Fitting a nanobody to the active-site face of a thioredoxin

The active-site face of this thioredoxin from Chlamydomonadales offers a binder an awkward mixture. An exposed tryptophan stands beside a cysteine and a proline, and the neighbouring loops present small side chains and bare backbone. A partner has to cover the nonpolar patches while satisfying the polar groups it shields from water.

The target sequence is: MPARPPGAQEIPQLDDQTFYQFLQNNGDKLCVVDYYSDWCGPCQMMNKELDKLVAAFPKRVMFAKMNVGNHPEFGTRQRIRALPTFRLYYKGACVDELTGARPVHLRQMLTHYSLMASIS

The starting nanobody is: QVKLQESGGGLVQPGESLTLSCAVSVRTDGRSYLGWYRQAPGKQREMVASISDDGSTYYLDSVKGRFTVSRDNTKNTVKLQMNSLKPEDTAIYYCNAGFGDDVIQLFYWGQGTQVTVSS

The predicted pose of the binder on its target:
Amino acid sequence: MPARPPGAQEIPQLDDQTFYQFLQNNGDKLCVVDYYSDWCGPCQMMNKELDKLVAAFPKRVMFAKMNVGNHPEFGTRQRIRALPTFRLYYKGACVDELTGARPVHLRQMLTHYSLMASIS
Amino acid sequence: QVKLQESGGGLVQPGESLTLSCAVSVRTDGRSYLGWYRQAPGKQREMVASISDDGSTYYLDSVKGRFTVSRDNTKNTVKLQMNSLKPEDTAIYYCNAGFGDDVIQLFYWGQGTQVTVSS
């Protein structure tokens, strides 16, 4: 498998301690959180697509992951029942959500919301 | 509502064996994955073993060769045979199930069963 290019931003793994800090620290950007588990085939298939999306939105979108298999109480509090779930946040609020491994749809959503955030 | 119920936990001596079982309240003969996580005191929950609907298995490196996961779709159960138990295996063991397709997976947890290996 191809290695992540030198200097590419790693997608941070969040937990219940760091989730809200991540949103607070990136309040002026669109944040995308990938809720997943290790036992989830469609989640694994999305990893390469996420790498492409990170490269496509390098400054306006902040990506993070939340393993709800390893953090089940947090997943329940966030009402995550389907995997993968991608939630989009702006200024700390969830502005949209996409369930399932739907990379074309996710890119369309990121394009839309990152443009809207840039003109506000 | 999907329910997962674990059984078979207990207190054992090092080197002994236990079999964990998980009863699933819905049919497991469709596209699914069944498996086991564990959580030791003060640690994050970690995946231990899984078995998918095609019989493919995964094992945590530290349990390979000692633990065997299996499923019985006629009884809607998944089992974890744990041999050569060590104190490091002490944890609450949770059944985990995922049902879905290539796009979406719904997932579920059991309540957990305690396994204690005396030191």
């Amino acid at each position: 498998m191809p290695a992540r290019p030198p200097g590419a931003q790693e997608i941070p793994q969040l937990d219940d301690q760091t989730f809200y800090q991540f949103l607070q620290n990136n309040g002026d950007k669109l944040c995308v959180v990938d809720y997943y588990s290790d036992w989830c085939g469609p989640c694994q298939m999305m990893n390469k697509e996420l790498d492409k999306l990170v490269a496509a939105f390098p400054k306006r979108v902040m990506f993070a992951k939340m393993n709800v298999g390893n953090h089940p109480e947090f997943g329940t509090r966030q009402r995550i029942r389907a995997l993968p779930t991608f939630r989009l946040y702006y200024k700390g609020a969830c502005v949209d959500e996409l369930t399932g491994a739907r990379p074309v749809h996710l890119r369309q959503m990121l394009t839309h919301y990152s443009l809207m955030a840039s003109i506000s | 509502q999907v329910k997962l119920q674990e059984s078979g936990g207990g207190l054992v001596q090092p080197g002994e064996s236990l079999t964990l079982s998980c009863a699933v309240s819905v049919r497991t003969d469709g596209r699914s994955y069944l498996g086991w996580y564990r959580q030791a005191p003060g640690k994050q929950r970690e995946m231990v073993a899984s078995i998918s609907d095609d019989g493919s298995t995964y094992y945590l490196d530290s349990v390979k060769g000692r633990f065997t996961v299996s499923r019985d779709n006629t009884k809607n159960t998944v089992k974890l045979q744990m041999n050569s138990l060590k104190p490091e295996d002490t944890a609450i063991y949770y059944c985990n199930a995922g049902f879905g397709d290539d796009v979406i997976q719904l997932f579920y947890w059991g309540q957990g069963t305690q396994v204690t290996v005396s030191s």

All structures and effects on binding described here come from computation, not experiment. Residues are numbered sequentially along each chain, not by an antibody scheme.

At the outset, the binder's Y33, Y37, M47, S50 and Y58 surround target W39. The stretch from V103 to F107, in the binder's third hypervariable loop (CDR3), runs along the target loops that carry L83 and A101. Every mutation is in the binder, and each variant is made from, and compared with, the best design so far.

The first variant is S50F/I104E. S50, in CDR2, touches target W39, while I104 lies against target A82, T99 and G100. The pair is predicted to destabilize the complex severely, and no reliable binding mode emerges. A ring may crowd the tryptophan, or a carboxylate may be too costly to bury on a largely nonpolar patch.

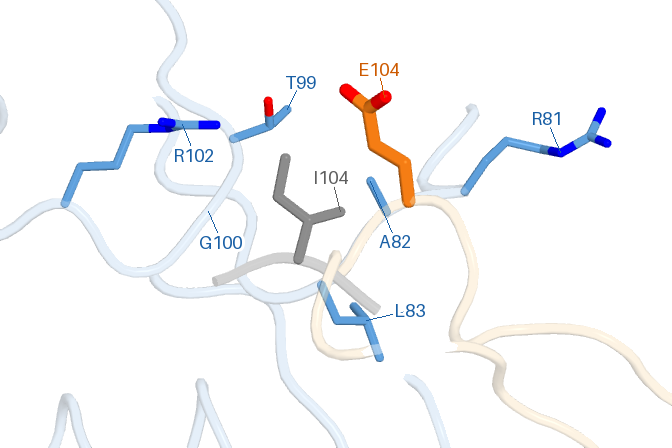
I104E, overlaid on the earlier pose near target A82, T99 and G100, with the old side chain gray, the new one orange and target residues blue. Throughout, dashed lines are the polar contacts of just the one model drawn; the text goes by what most predictions agree on, which may be fewer bonds.

In D101Y/Q105W, the aspartate only grazes target P42, whereas Q105 touches target C40 and hydrogen bonds to the backbones of W39 and L83. This variant is predicted to destabilize the complex, and its placement is uncertain. The added bulk may be hard to accommodate.

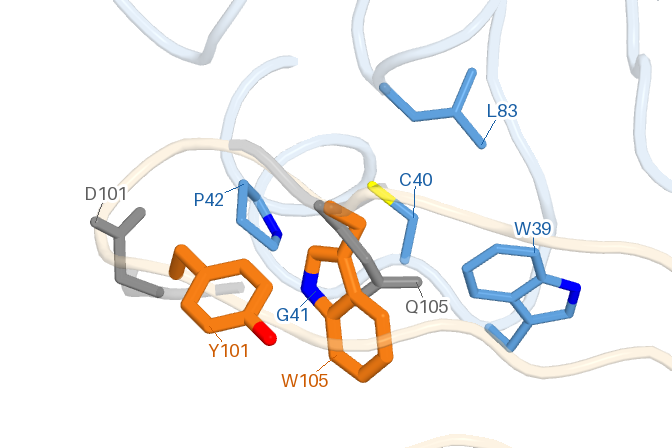
Q105W and D101Y, with target W39, C40, G41, P42 and L83.

L106Y/F107Q alters a leucine resting on target A82 and a phenylalanine in contact with target V68, I80, R81 and L83. Together the mutations are predicted to stabilize the complex, and both are carried forward. Y106 still covers A82, while Q107 keeps the L83 contact and hydrogen bonds to target S37. The gain could come from that polar pairing, the broader ring at 106, or both.

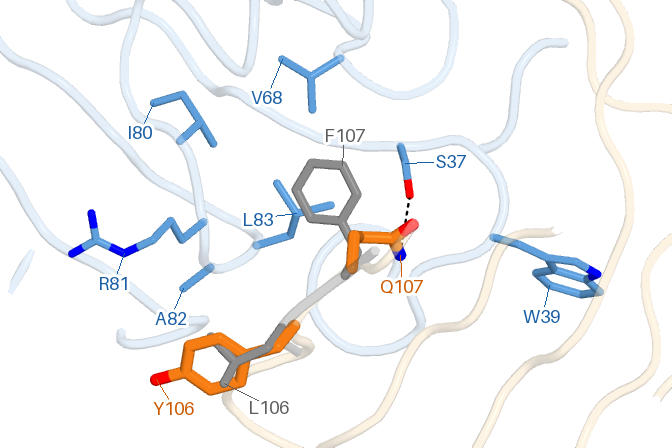
F107Q and L106Y, with target S37, V68, R81, A82 and L83.

Next, D101L/I104Q changes the aspartate at the edge of target P42 and the isoleucine on target T99 and G100. The prediction is a strongly destabilized complex with no dependable pose. Both polar replacements at 104 have now fared badly, which suggests a need for hydrocarbon there, although neither is tested alone.

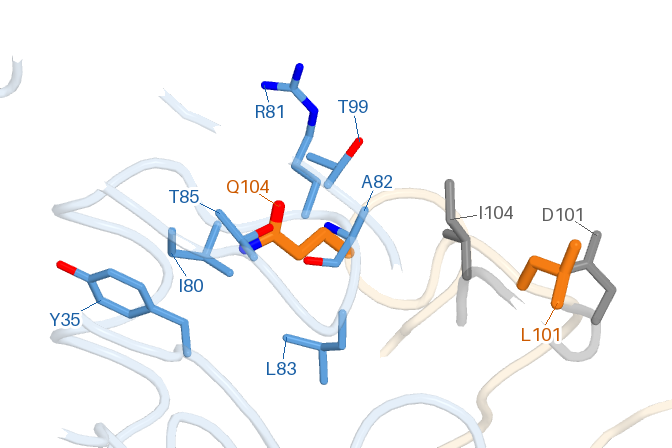
I104Q and D101L, overlaid on the earlier pose near target A82, L83 and T99.

G98D/V103F combines two CDR3 positions. G98 has no lasting contact, while V103 lies against target G100 and R102 and pairs its backbone with that of target A101. A large destabilization is predicted, and the binding geometry is unresolved. One possible cause is a charge placed close to the target's nonpolar active-site residues.

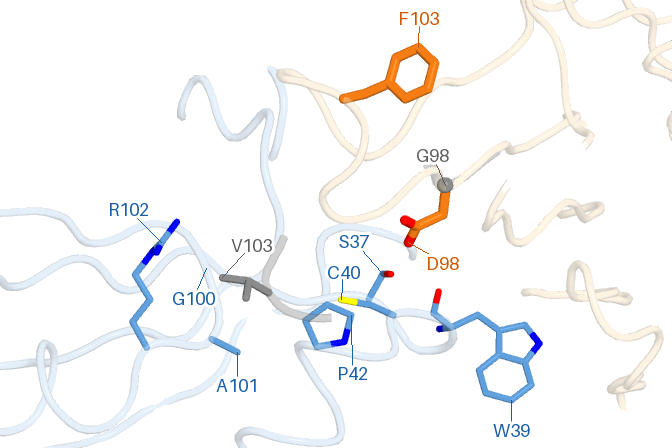
V103F and G98D, overlaid on the earlier pose near target W39, C40, G100 and A101.

In D102N/Y106D, binder D102 brushes target P42, M45 and A101, and Y106 sits on target A82. This pair is predicted to destabilize the complex greatly, leaving no credible pose. Trading the ring for a short, charged side chain would uncover the alanine, though the asparagine may also contribute.

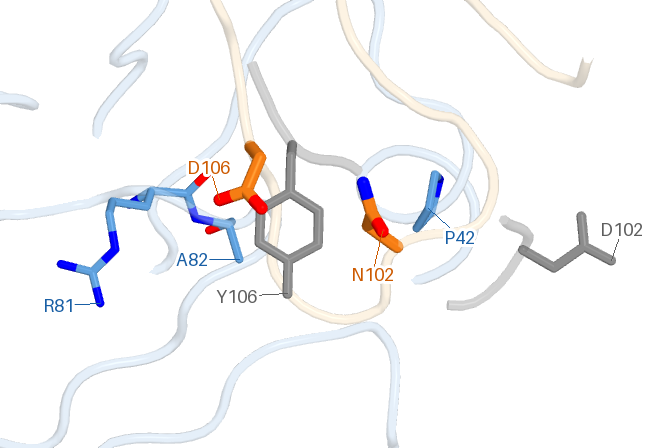
D102N and Y106D, overlaid on the earlier pose near target P42, R81 and A82.

T28I/V103L changes a CDR1 threonine with no persistent contact and the valine beside target G100, A101 and R102. The complex is predicted to be much less stable, and the nanobody finds no well-defined position. The contacts do not explain so large an effect.

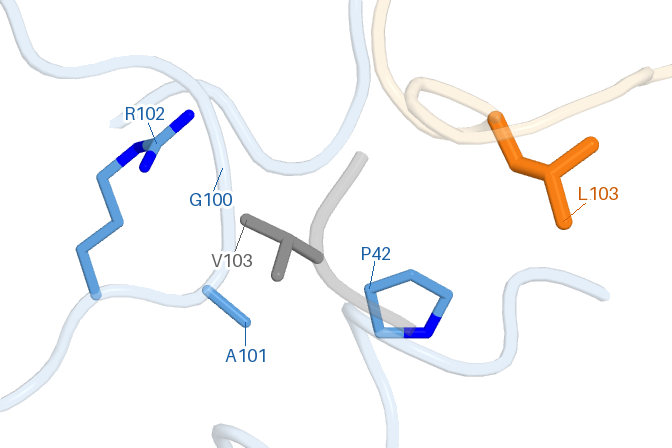
V103L, overlaid on the earlier pose near target P42, G100, A101 and R102.

G98L gives a side chain to the glycine at the base of CDR3, which has no regular partner on the target. It is predicted to stabilize the complex greatly and joins the best design so far. L98 reaches target W39 and C40, probably filling an empty space with hydrocarbon. The loop also adjusts: V103 now leans on target A101, and Q107 gives up target S37 for hydrogen bonds to the backbones of target V68 and R81.

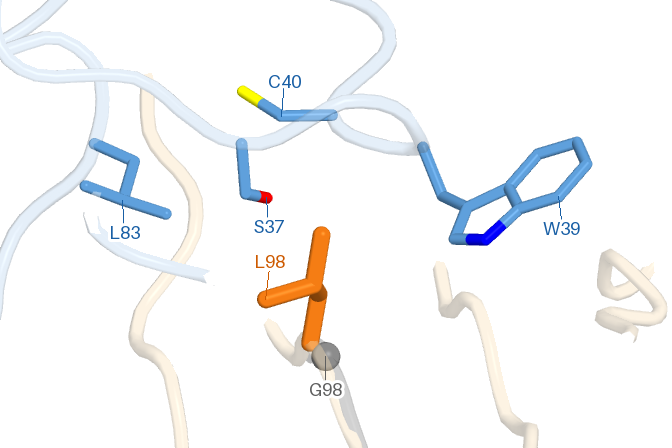
G98L, with target S37, W39, C40 and L83.

Q105W now appears alone, replacing a glutamine that touches target C40 and P42 and pairs its backbone with target L83. The predicted result is a marked destabilization. Tryptophan keeps these contacts, but in the framework Q44 loses its hydrogen bond to target H71, R45 leaves target N70, and M47 leaves target D38. The large ring may lever the nanobody out of position.

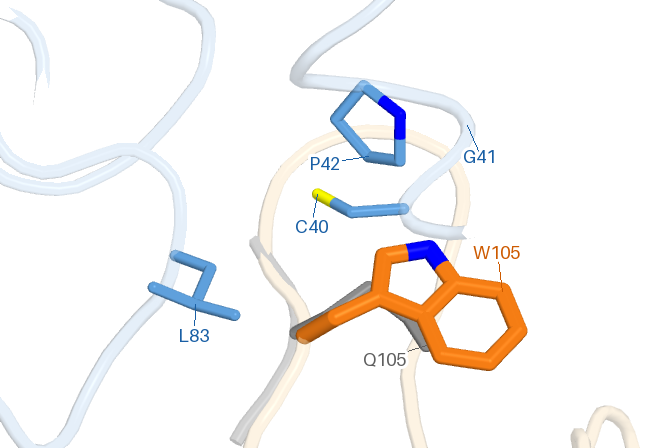
Q105W, with target C40, G41, P42 and L83.

Y106D, also on its own, replaces a ring that now lies across target R81 and A82. It is predicted to destabilize the complex sharply, with no trustworthy pose. A possible salt bridge to the arginine seems a poor exchange for the lost nonpolar cover, and this mutation could account for the earlier D102N/Y106D result.

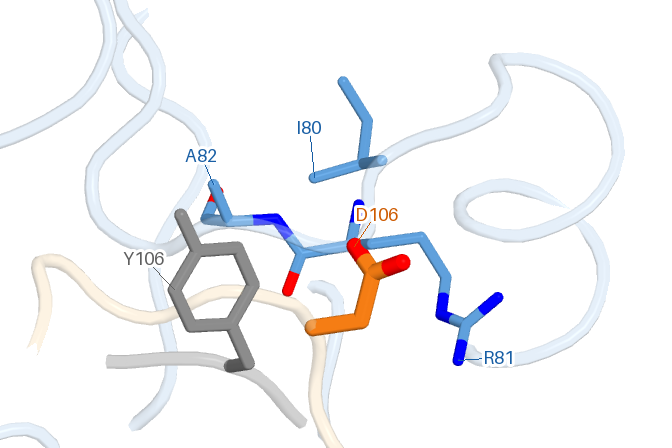
Y106D, overlaid on the earlier pose near target I80, R81 and A82.

D101F changes the aspartate that skims target P42. Predicted stability falls steeply. The phenylalanine finds no steady partner. Q105 gains a hydrogen bond to the backbone of target G41 and Y108 meets target R81, but Q44 and R45 lose their contacts around target N70 and H71. The effect is probably indirect, perhaps through the shape of the loop.

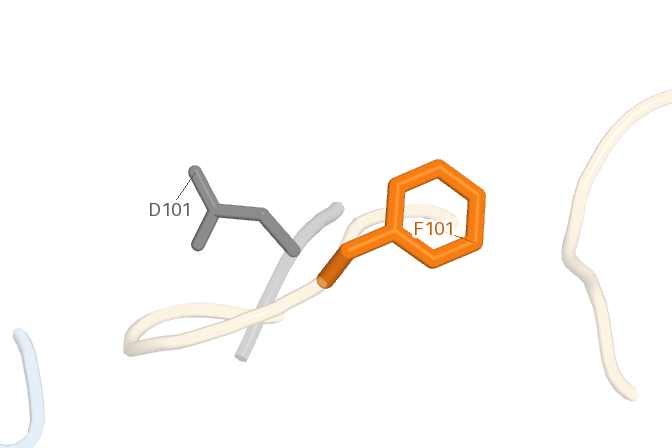
D101F, with no target residue near enough to be drawn.

Y106Q/Q107Y exchanges the tyrosine on target R81 and A82 with the glutamine that touches target L83 and bonds to the backbones of V68 and R81. The swap is predicted to destabilize the complex strongly. Y107 preserves those interactions and also presses on V68, but Q106 makes only glancing contact, and the framework loses its hydrogen bond to target H71 and a contact with N70. Poorer cover of A82 is a plausible cause.

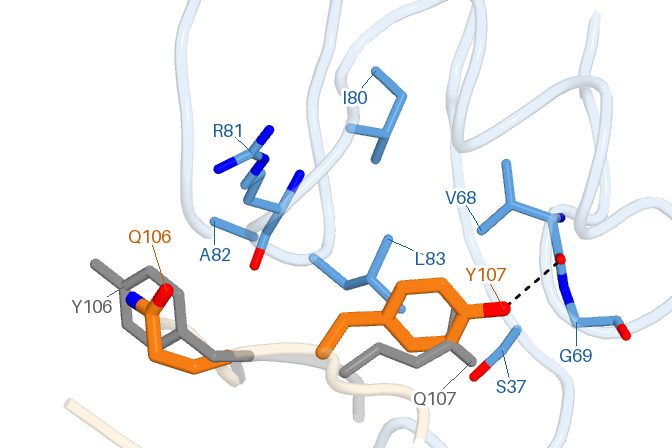
Q107Y and Y106Q, with target V68, R81, A82 and L83.

Q107L removes the amide from that same glutamine, next to target V68, R81 and L83. Predicted stability is essentially unchanged, and Q107 stays. Leucine keeps the backbone pairing with R81 and the contact with L83, while the hydrogen bond to V68 disappears, as does that between binder Q44 and target H71. Neither bond appears essential.

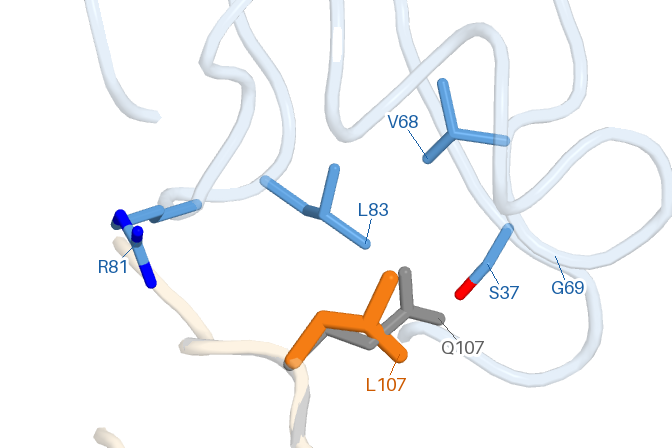
Q107L, with target S37, V68, G69, R81 and L83.

Y33D replaces a CDR1 tyrosine that touches target W39 and G41 and hydrogen bonds to the G41 backbone. The complex is predicted to be about as stable as before, and the tyrosine is retained. D33 hardly reaches W39, but Q105 picks up a hydrogen bond to the G41 backbone, which may compensate.

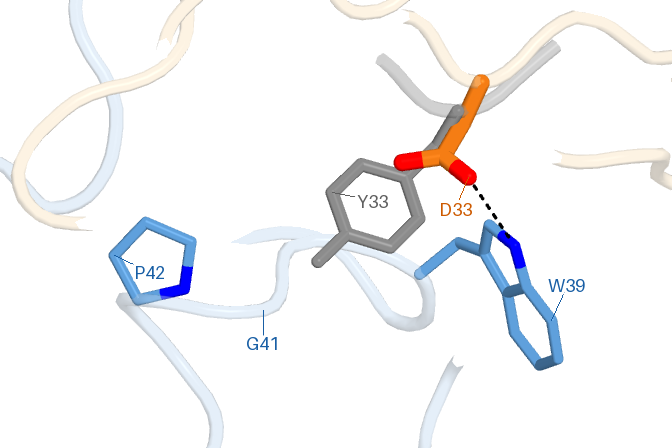
Y33D, with target W39, G41 and P42.

S50E alters the serine that lies against target W39. It is predicted to destabilize the complex. The glutamate still touches the tryptophan, but binder M47 loses contact with target D38. Crowding or repulsion from that aspartate may be responsible, and a preference for a small residue would also fit the variant containing S50F.

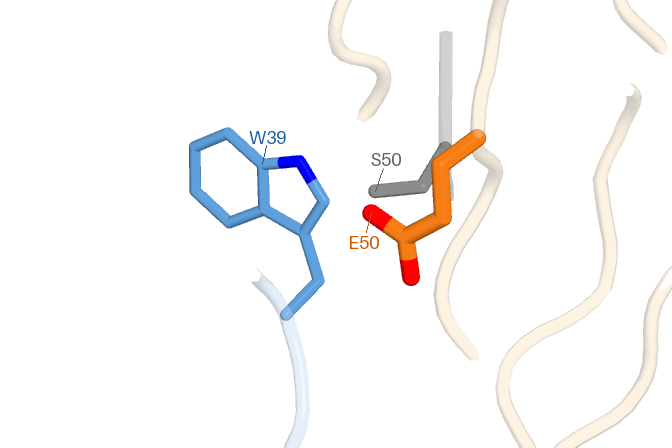
S50E, with target W39.

V103F/Q105L changes the valine against target G100, A101 and R102 and the glutamine against target C40 and P42. This combination is predicted to stabilize the complex and becomes the best design so far. Both backbone pairings, with target A101 and L83, survive. F103 loses the valine's packing, while L105 keeps the contacts with C40 and P42. Leucine plausibly suits that nonpolar surface better than an amide does, but the credit cannot be divided. The result also casts suspicion on G98D in the earlier pairing with V103F.

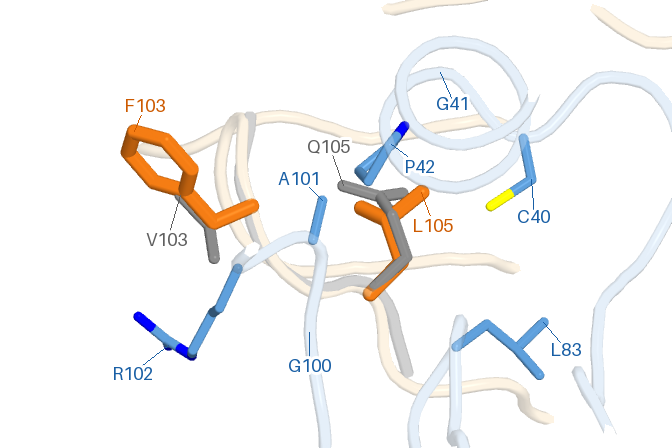
V103F and Q105L, with target C40, P42, L83, G100 and A101.

L98F/Y106D replaces the leucine on target C40 and the tyrosine on target A82. A far less stable complex is predicted, with no convincing pose. Since Y106D has this effect alone, little can be learned about phenylalanine at 98.

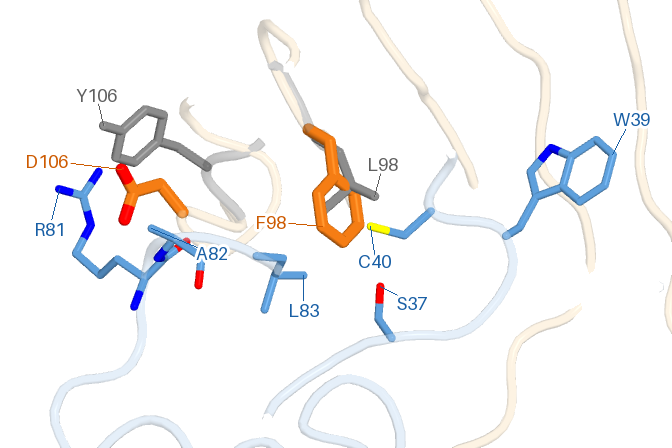
L98F and Y106D, overlaid on the earlier pose near target W39, C40, R81 and A82.

In Y58F/F103W, the CDR2 tyrosine touches target W39, and F103 holds target A101 through its backbone. The pair is predicted to leave stability much the same and is not adopted. Both interactions persist, and the backbone of binder R45 gains a hydrogen bond to target N70. The hydroxyl at 58 and the exact ring at 103 seem to matter little.

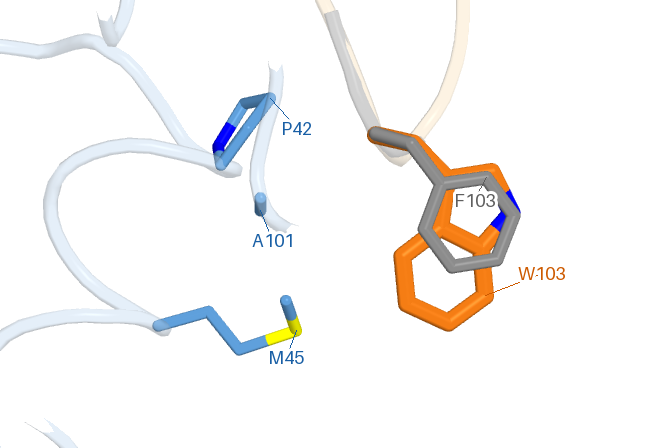
F103W, with target P42, M45 and A101.

Y33L/Y106R replaces the tyrosine that touches target W39 and bonds to G41, along with the tyrosine on target A82. The complex is predicted to be heavily destabilized, and its geometry is uncertain. Because position 33 tolerated aspartate, the arginine, placed near target R81, is the likelier cause, though this is not isolated.

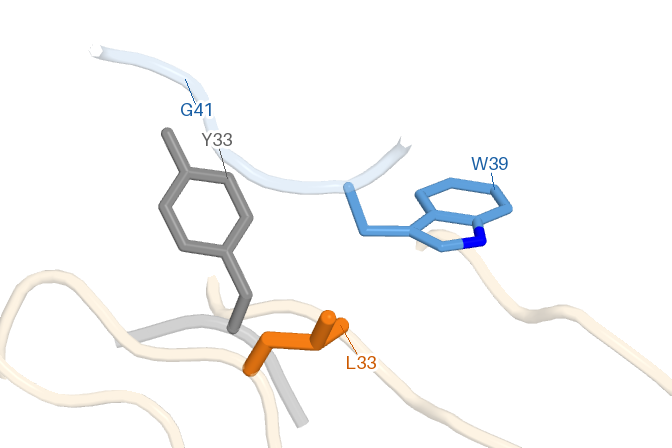
Y33L, with target W39 and G41.

The best design overall carries G98L/V103F/Q105L/L106Y/F107Q, all in CDR3. It is predicted to form a much more stable complex than the starting nanobody, and its interface is modelled with confidence.

Its sequence is: QVKLQESGGGLVQPGESLTLSCAVSVRTDGRSYLGWYRQAPGKQREMVASISDDGSTYYLDSVKGRFTVSRDNTKNTVKLQMNSLKPEDTAIYYCNALFGDDFILYQYWGQGTQVTVSS

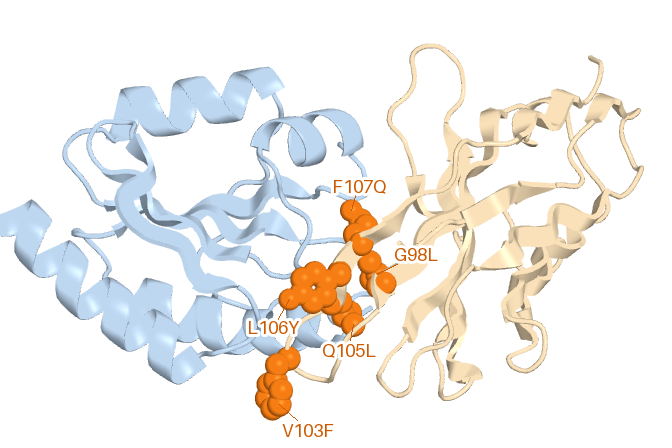
The final complex, with the target pale blue, the binder pale orange and the side chains that differ from the start as orange spheres.

The predictions favor a binder whose CDR3 backbone, at 103, 105 and 107, pairs with target A101, L83 and R81, while nonpolar side chains cover the surface around them. Leucine at 98, against target C40, brings the clearest gain. Leucine also suits 105, beside target C40 and P42, isoleucine remains the choice at 104, and tyrosine at 106 covers target A82. There is more latitude at 107, which takes glutamine or leucine, and at 103, where the best design accepts either phenylalanine or tryptophan. Around target W39, the predictions favor keeping the binder's aromatic surroundings and a small residue at 50, with the framework resting on target G69 to P72.

They disfavor tryptophan at 105, glutamate at 50, aspartate at 106 and bulky nonpolar replacements for binder D101, despite its slight contact. On weaker evidence from paired mutations, charge at 98 and charged or amide side chains at 104 and 106 are also best avoided.